User: The target is the NIF system FeS cluster assembly NifU C-terminal domain-containing protein: MKERVQEVLDRIRPALQADGGDVELVDIEGGVVKVRLVGACAGCPMSQLTLTNGVERVLKEQIPEVDRVEAV

The starting antibody Fv, with heavy (HC) and light (LC) chains each numbered sequentially, is: VH: QVQLVQSGAEVKKPGASVKVSCKASGYTSDDYYINWMRQAPGQGLEWMGWIFIRSGETTYADKFQGRVTFTLDTSISTAYMELSRLRSDDTAVYYCARNEAALNFPDLRYWGQGTLVTVSS VL: DVVMTQSPLSLPVTLGQPASISCRSSQSPLDSDGNISLHWYLQKPGQSPQLLIYLDSFRASGVPDRFSGSGSGTDFTLKISRVEAEDVGVYYCMQYVGGITTFGQGTKLEIK

In silico complex, binder last:
């Protein structure tokens, strides 16, 4: 699962990097994927929530075993 | 599930305006865009612009700048597209479609059923 | 202005055979951040468009795995490994760059 999650995140990262941000995989516990939002993405709680929900939508669609995504 | 329901078909004369509604249901956040497209008979899809629901910020395609206006009534979860100074070549099916604000890639996942606007003398 | 060019515009295919649709962006490398978001839609007869592929190669939920997308730079391809009767319709590529959405002209897929 970790390799598949990283592959999907790597496909999302260019869109985030274009806006001065990024996302890093931190850990996976069961169906919970833990990510760190980096750069411009890290500075605003509403931006973090919106981005985390967006990452979750893609991960759940592409990897059925993903239950949710959490920002750390 | 998210649904977009558009207003019914319209027949207009050249020079008039038309206002098409797009009502969203099945969702509680305002963190999304409504995009407007049209499709003339036998032709392809043409993007007209978008409105961001939370802020009301708009972007219009250059072709429609000055003739189209997007507005909102958030109390009833409805977006509107008004096209003025109608011509016969504005005859088309008009669609609304939604994408989420996150991740900066508009995968237009939810589409309205389309609204036929006929402009004839 | 960005132009998305699809090829072919008409695609008659025998049931069970593969099909391939190409899409090319006129986007200048100097005007792009190197991040072109490309999506594919199918409009079946009498229906609204539906999302098939997003971000070049991700299948939307419910889309069969006989559909695949690929591409890089300004050239993108949608492939159907074995065409079925339900695949009839018009296929559109769509690019999003700098807040602006641009559709290709469409490719009409028909069973011959």
């Amino acid at each position: 699962m970790k390799e598949r999650v990283q592959e999907v995140l790597d496909r999302i990262r260019p869109a985030l990097q274009a806006d001065g941000g990024d996302v890093e995989l931190v850990d996976i516990e069961g169906g919970v994927v833990k990510v760190r939002l980096v750069g411009a993405c890290a500075g605003c709680p509403m931006s973090q929530l919106t981005l985390t929900n967006g990452v979750e939508r893609v991960l759940k669609e592409q990897i059925p075993e993903v239950d949710r995504v959490e920002a750390v | 599930q998210v649904q977009l329901v558009q207003s019914g078909a319209e027949v207009k004369k050249p020079g008039a305006s038309v206002k098409v509604s797009c009502k969203a249901s099945g969702y509680t956040s305002d963190d999304y865009y409504i995009n407007w497209m049209r499709q003339a008979p036998g032709q392809g899809l043409e993007w007209m612009g978008w409105i961001f629901i939370r802020s009301g910020e708009t972007t219009y395609a250059d072709k429609f700048q000055g003739r189209v206006t997007f507005t909102l009534d958030t109390s009833i979860s409805t977006a509107y597209m008004e096209l003025s100074r109608l011509r016969s070549d504005d005859t088309a099916v008009y669609y609304c479609a939604r994408n989420e604000a996150a991740l900066n890639f508009p995968d237009l996942r939810y589409w309205g059923q389309g609204t036929l606007v006929t402009v004839s003398s | 202005d960005v132009v998305m060019t699809q090829s072919p515009l008409s695609l008659p295919v025998t049931l069970g055979q593969p099909a391939s649709i190409s899409c090319r962006s006129s986007q200048s490398p100097l005007d792009s951040d190197g991040n072109i978001s490309l999506h594919w839609y199918l409009q079946k007869p009498g229906q609204s468009p539906q999302l098939l592929i997003y971000l070049d190669s991700f299948r939307a939920s419910g889309v069969p795995d006989r559909f695949s997308g690929s591409g890089s730079g300004t050239d993108f391809t949608l492939k159907i490994s074995r065409v079925e009767a339900e695949d009839v319709g018009v296929y559109y590529c769509m690019q999003y760059v700098g807040g602006i959405t641009t559709f290709g002209q469409g490719t009409k897929l028909e069973i011959k």

Advisor: All structures and binding effects discussed here are computed, not measured.

User: Should HC D107→E with LC F58→L go into affinity maturation?

Advisor: No; the pair is predicted to undermine binding severely. HC D107 forms a salt bridge with target R57, and LC F58 rests against target V8, R11, V58 and Q62. The variant cannot be placed reliably, and this step cannot separate the longer acid from the lost ring. The start remains the current lead.

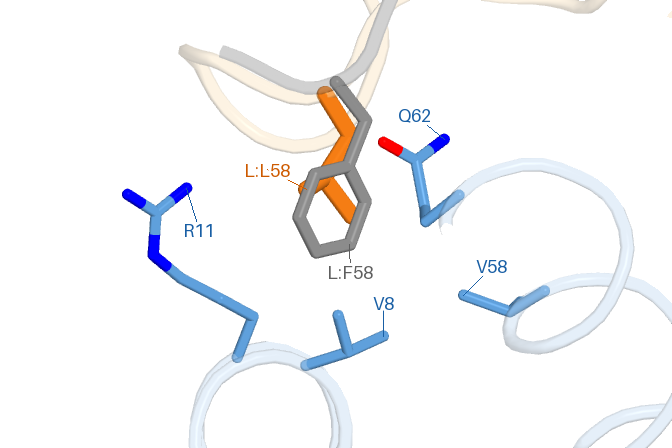
LC F58→L beside target V8, R11, V58 and Q62, with the old side chain gray, the new one orange and target residues blue. Here and below, any dashes link polar atoms that lie close in one sampled model; a bond that most other predictions lack is treated as absent in the text.

User: If we make LC Y54→Q, do we lose affinity?

Advisor: Yes, predicted affinity falls sharply. This framework tyrosine lies against target V58 and E61 and hydrogen-bonds to E61 and Q62. Glutamine gives no dependable pose, perhaps because it cannot reproduce the ring's shape and reach.

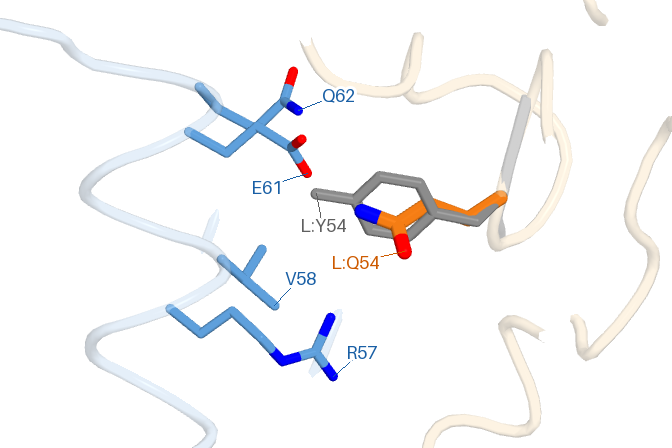
LC Y54→Q, overlaid on the earlier pose, near target V58, E61 and Q62.

User: Would you expect HC D107→N with LC Y54→F to destabilise the complex?

Advisor: Yes, strong destabilisation is predicted, with no clear binding mode. Asparagine removes the charge that pairs with target R57, while phenylalanine lacks the hydroxyl for hydrogen bonding to target E61 and Q62. Either loss could matter.

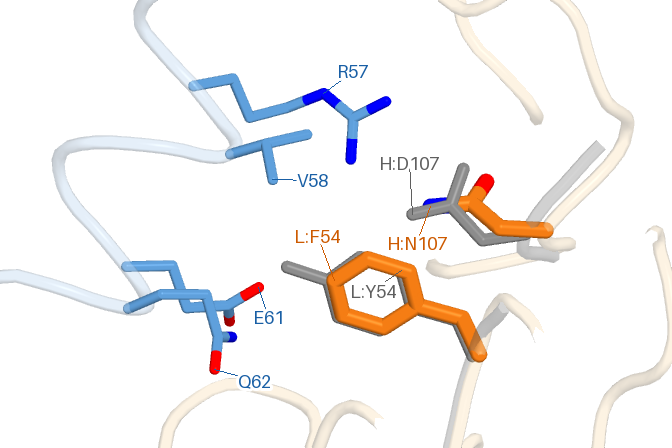
LC Y54→F and HC D107→N, overlaid on the earlier pose, near target R57, E61 and Q62.

User: With LC Y54→R, does the binder hold the target more firmly?

Advisor: No, far less firmly in the prediction, and no convincing pose emerges. Arginine could in principle pair with target E61, but its flexible chain probably replaces the ring poorly against target V58.

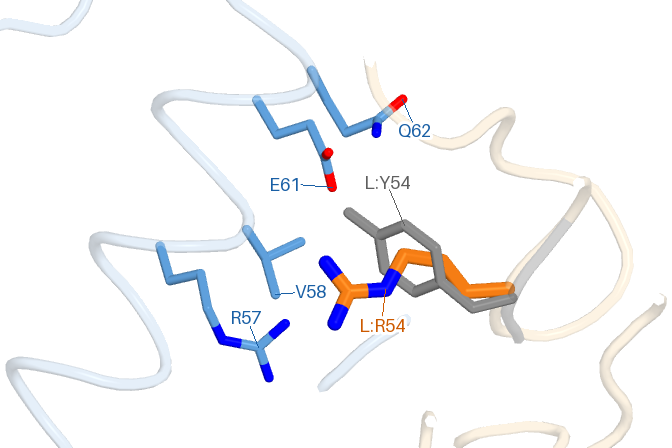
LC Y54→R, overlaid on the earlier pose, near target V58, E61 and Q62.

User: Should HC E100→D with LC Y54→W go forward?

Advisor: No; modelled binding is much weaker, and the pose is uncertain. HC E100 only grazes target R57, whereas LC Y54 is closely engaged. Tryptophan may be too bulky there, although neither substitution is tested alone.

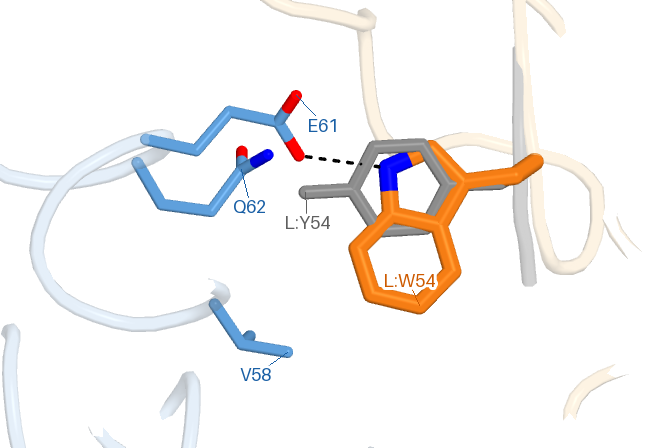
LC Y54→W beside target V58, E61 and Q62.

User: Does HC A102→I cost us affinity?

Advisor: Yes, computed affinity drops steeply. This CDR-H3 alanine sits against target T50, on a helix. With isoleucine the binder finds no reliable placement, suggesting too little room for a larger, branched side chain.

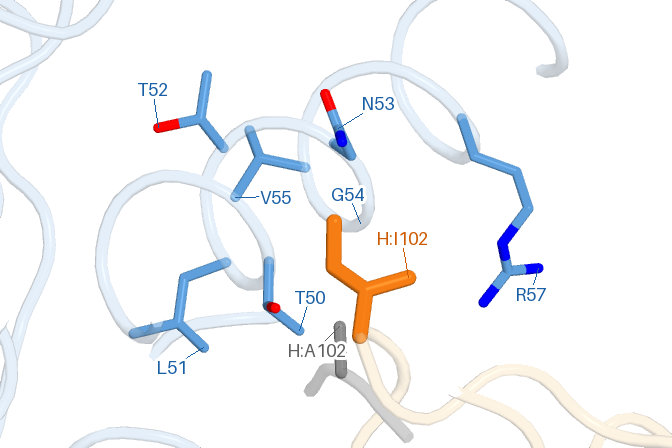
HC A102→I, overlaid on the earlier pose, near target T50, L51 and G54.

User: Would HC N104→S destabilise the complex?

Advisor: Probably, though the prediction leaves some doubt. This CDR-H3 asparagine brushes target A15 and D19. Serine gains a hydrogen bond to D19, but LC N35 loses its packing against target P14, which may outweigh the gain.

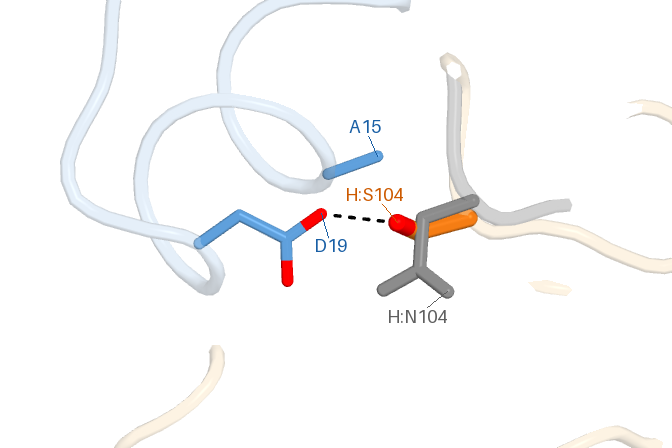
HC N104→S beside target A15 and D19.

User: Does HC N104→Y with LC S57→Q give a firmer hold?

Advisor: No, the predicted hold is far weaker, with no trustworthy pose. Tyrosine may crowd target A15 and D19, or glutamine may disrupt the hydrogen bond from LC S57 to target R11. The start is still the current lead.

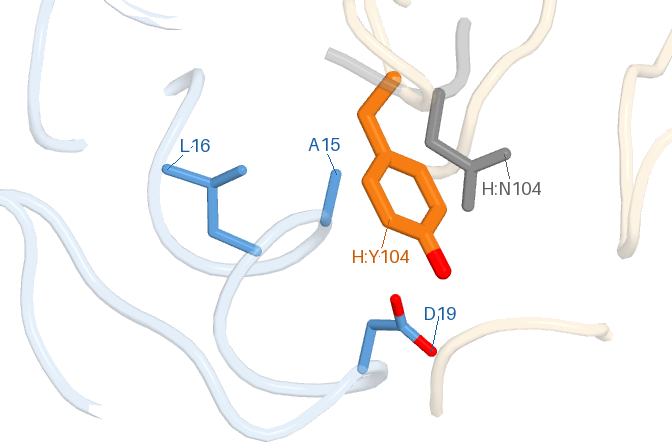
HC N104→Y beside target A15, L16 and D19.

User: Does LC D33→K belong in affinity maturation?

Advisor: Yes; it is predicted to boost binding and joins the current lead. The CDR-L1 aspartate scarcely reaches target A18, and lysine makes no lasting contact, so contacts do not explain the gain. Reversing the charge might suit a target with acidic residues nearby, such as D19.

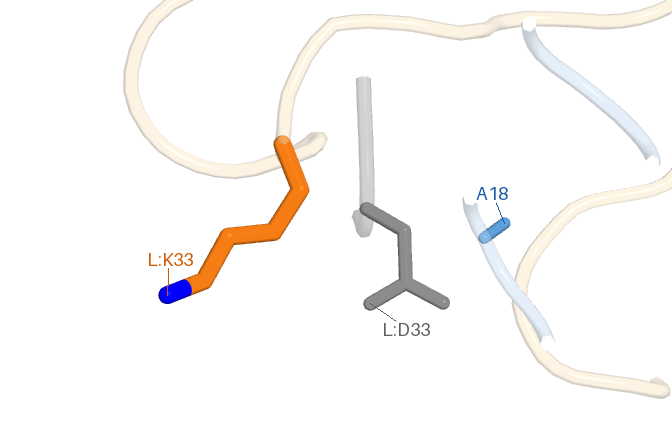
LC D33→K near target A18.

User: If we make LC S37→F, do we lose affinity?

Advisor: No, we gain predicted affinity, and the substitution is carried forward. Serine at this CDR-L1 position has no consistent partner, whereas phenylalanine lies against target P14 and A15. The ring plausibly helps by covering this nonpolar patch of helix.

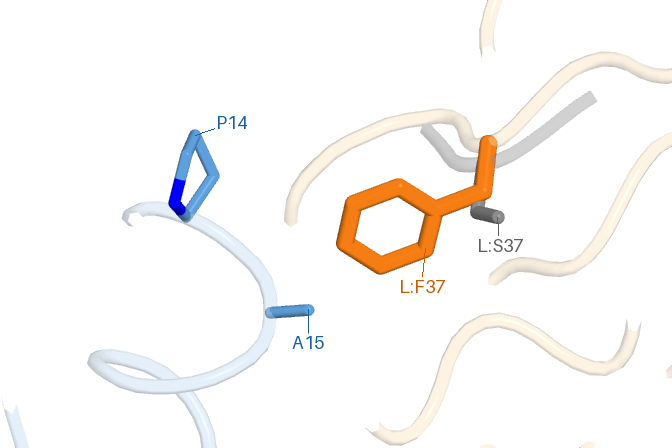
LC S37→F beside target P14 and A15.

User: Would you expect LC A60→R to destabilise the complex?

Advisor: Yes, the modelled complex is less stable, so alanine stays. Both residues only skim target E61 from CDR-L2, and arginine forms no salt bridge. The contacts leave the loss unexplained.

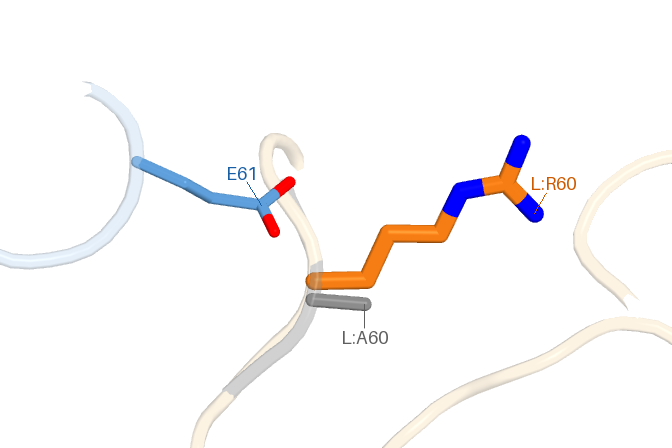
LC A60→R near target E61.

User: With HC D31→T, does the binder hold on more firmly?

Advisor: No, it is expected to hold less firmly than the current lead. This CDR-H1 aspartate both touches target T50 and hydrogen-bonds to it. Threonine keeps the packing but loses the bond, which may account for the decline.

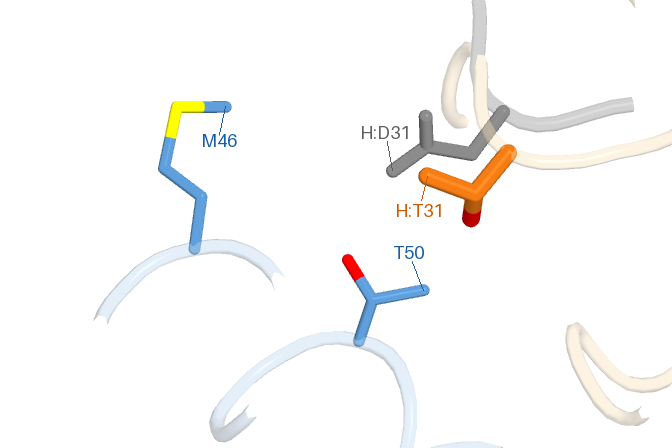
HC D31→T beside target M46 and T50.

User: Should LC D56→W with LC F58→H go forward?

Advisor: No; predicted binding suffers badly, and no clear pose remains. In CDR-L2, D56 has only marginal contact with target R11, while F58 covers target V8, R11, V58 and Q62. The more polar histidine may suit those valines poorly, though tryptophan's bulk could also contribute.

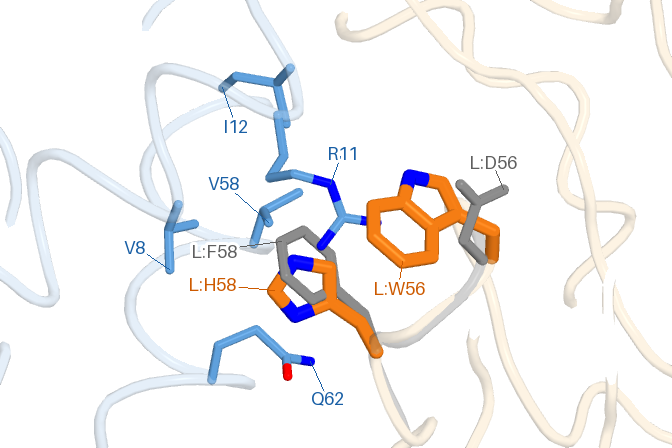
LC F58→H and D56→W, overlaid on the earlier pose, near target V8, R11, V58 and Q62.

User: If we make HC D107→E alone, do we lose affinity?

Advisor: No, predicted affinity is about the same, and the current lead keeps aspartate. Glutamate gives up the salt bridge to target R57, so that bridge appears dispensable here. This points toward LC F58→L as the problem in the first step, although the background has since changed.

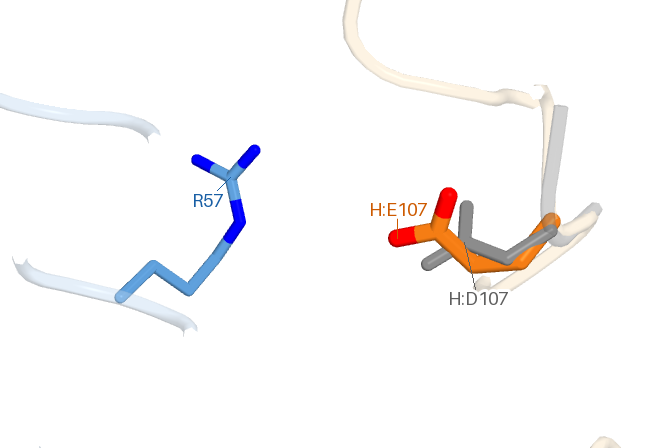
HC D107→E near target R57.

User: Would LC D56→H destabilise the complex?

Advisor: No, computed stability stays about level. Histidine settles against target R11, which aspartate hardly reaches, and LC L55 gains packing there too. The extra contact brings no evident benefit and the substitution is not kept.

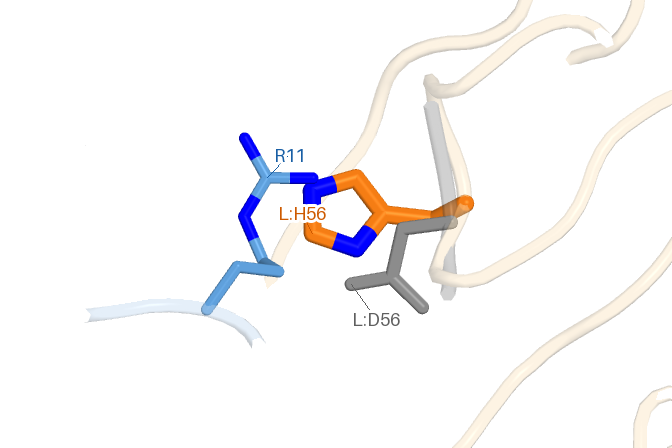
LC D56→H beside target R11.

User: Does HC D31→L with HC L103→M tighten the hold?

Advisor: No, the predicted hold is much looser. Leucine at HC 31 loses the hydrogen bond to target T50 and only grazes M46 and T50. HC L103 fits against target L16, G54 and V55, of which methionine retains only G54. Both losses plausibly contribute.

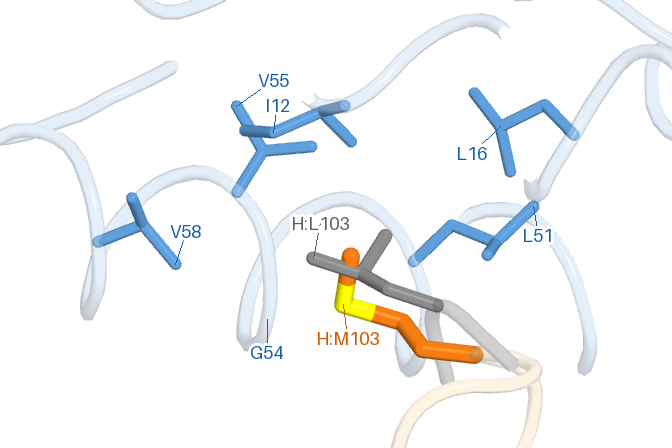
HC L103→M among target I12, L16, G54 and V55.

User: Should HC P106→G with LC N35→P go into affinity maturation?

Advisor: Yes; the pair is predicted to improve binding and enters the current lead. LC N35 by now only brushes target P14, whereas proline nestles against P14 and A18. Neither residue at HC 106 makes steady contact, but glycine may let CDR-H3 adjust: HC E100 now leans on target R57, and HC A102 gains a backbone hydrogen bond to it. HC D31 loses its hydrogen bond to target T50. Neither substitution can be credited alone.

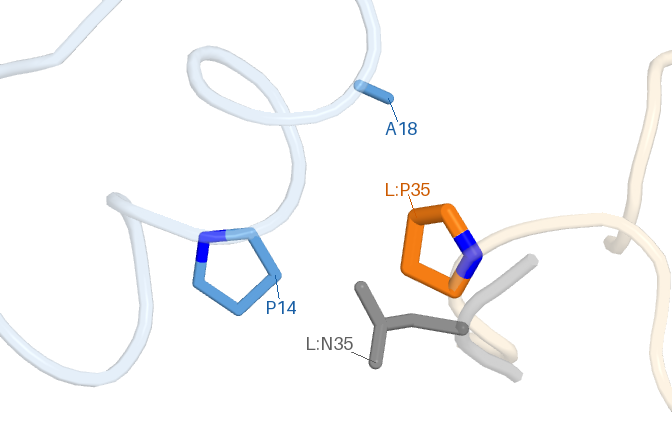
LC N35→P beside target P14 and A18.

User: If we make LC Y54→R in this background, do we lose affinity?

Advisor: Yes, predicted affinity again falls sharply, with no reliable pose. The gains elsewhere apparently cannot replace the tyrosine's packing and hydrogen bonds around target V58, E61 and Q62.

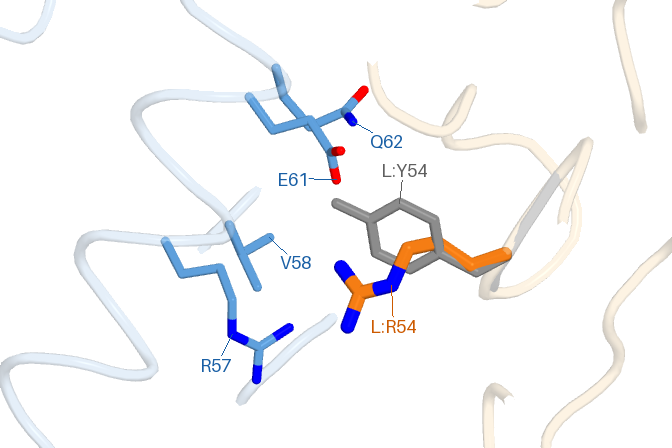
LC Y54→R, overlaid on the current lead's pose, near target V58, E61 and Q62.

User: Which design is best overall, and what does this target want?

Advisor: The best carries LC D33→K, LC N35→P, LC S37→F and HC P106→G. It has a confidently modelled interface and is predicted to bind far better than the start: VH: QVQLVQSGAEVKKPGASVKVSCKASGYTSDDYYINWMRQAPGQGLEWMGWIFIRSGETTYADKFQGRVTFTLDTSISTAYMELSRLRSDDTAVYYCARNEAALNFGDLRYWGQGTLVTVSS VL: DVVMTQSPLSLPVTLGQPASISCRSSQSPLDSKGPIFLHWYLQKPGQSPQLLIYLDSFRASGVPDRFSGSGSGTDFTLKISRVEAEDVGVYYCMQYVGGITTFGQGTKLEIK

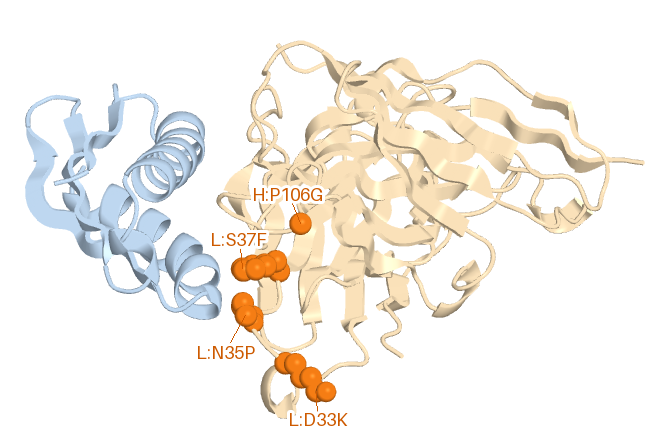
The whole final complex, with the target pale blue, the binder pale orange and side chains that differ from the start as orange spheres.

The predictions favor aromatic and nonpolar side chains against the target's helices. Tyrosine at LC 54 engages target V58, E61 and Q62, and phenylalanine at LC 58 spans target V8, R11, V58 and Q62. LC F37 and P35 cover the patch formed by target P14, A15 and A18. From CDR-H3, a small HC A102 fits against target T50 and L51, while HC L103 and F105 together cover target I12, A15, L16, G54 and V55.

Polar contacts complete the interface. LC L55 and S57 hydrogen-bond to target R11, LC R59 and S61 to target Q62 and E61, and HC R109 forms a salt bridge with target E61. Aspartate is preferred to threonine at HC 31, and lysine to aspartate at LC 33.

The predictions argue against replacing LC Y54, putting a bulky branched residue at HC 102 or placing arginine at LC 60. Changing LC F58 or HC L103 also looks risky, though that evidence comes only from paired substitutions. An added contact does not by itself improve predicted binding, as HC N104→S and LC D56→H show.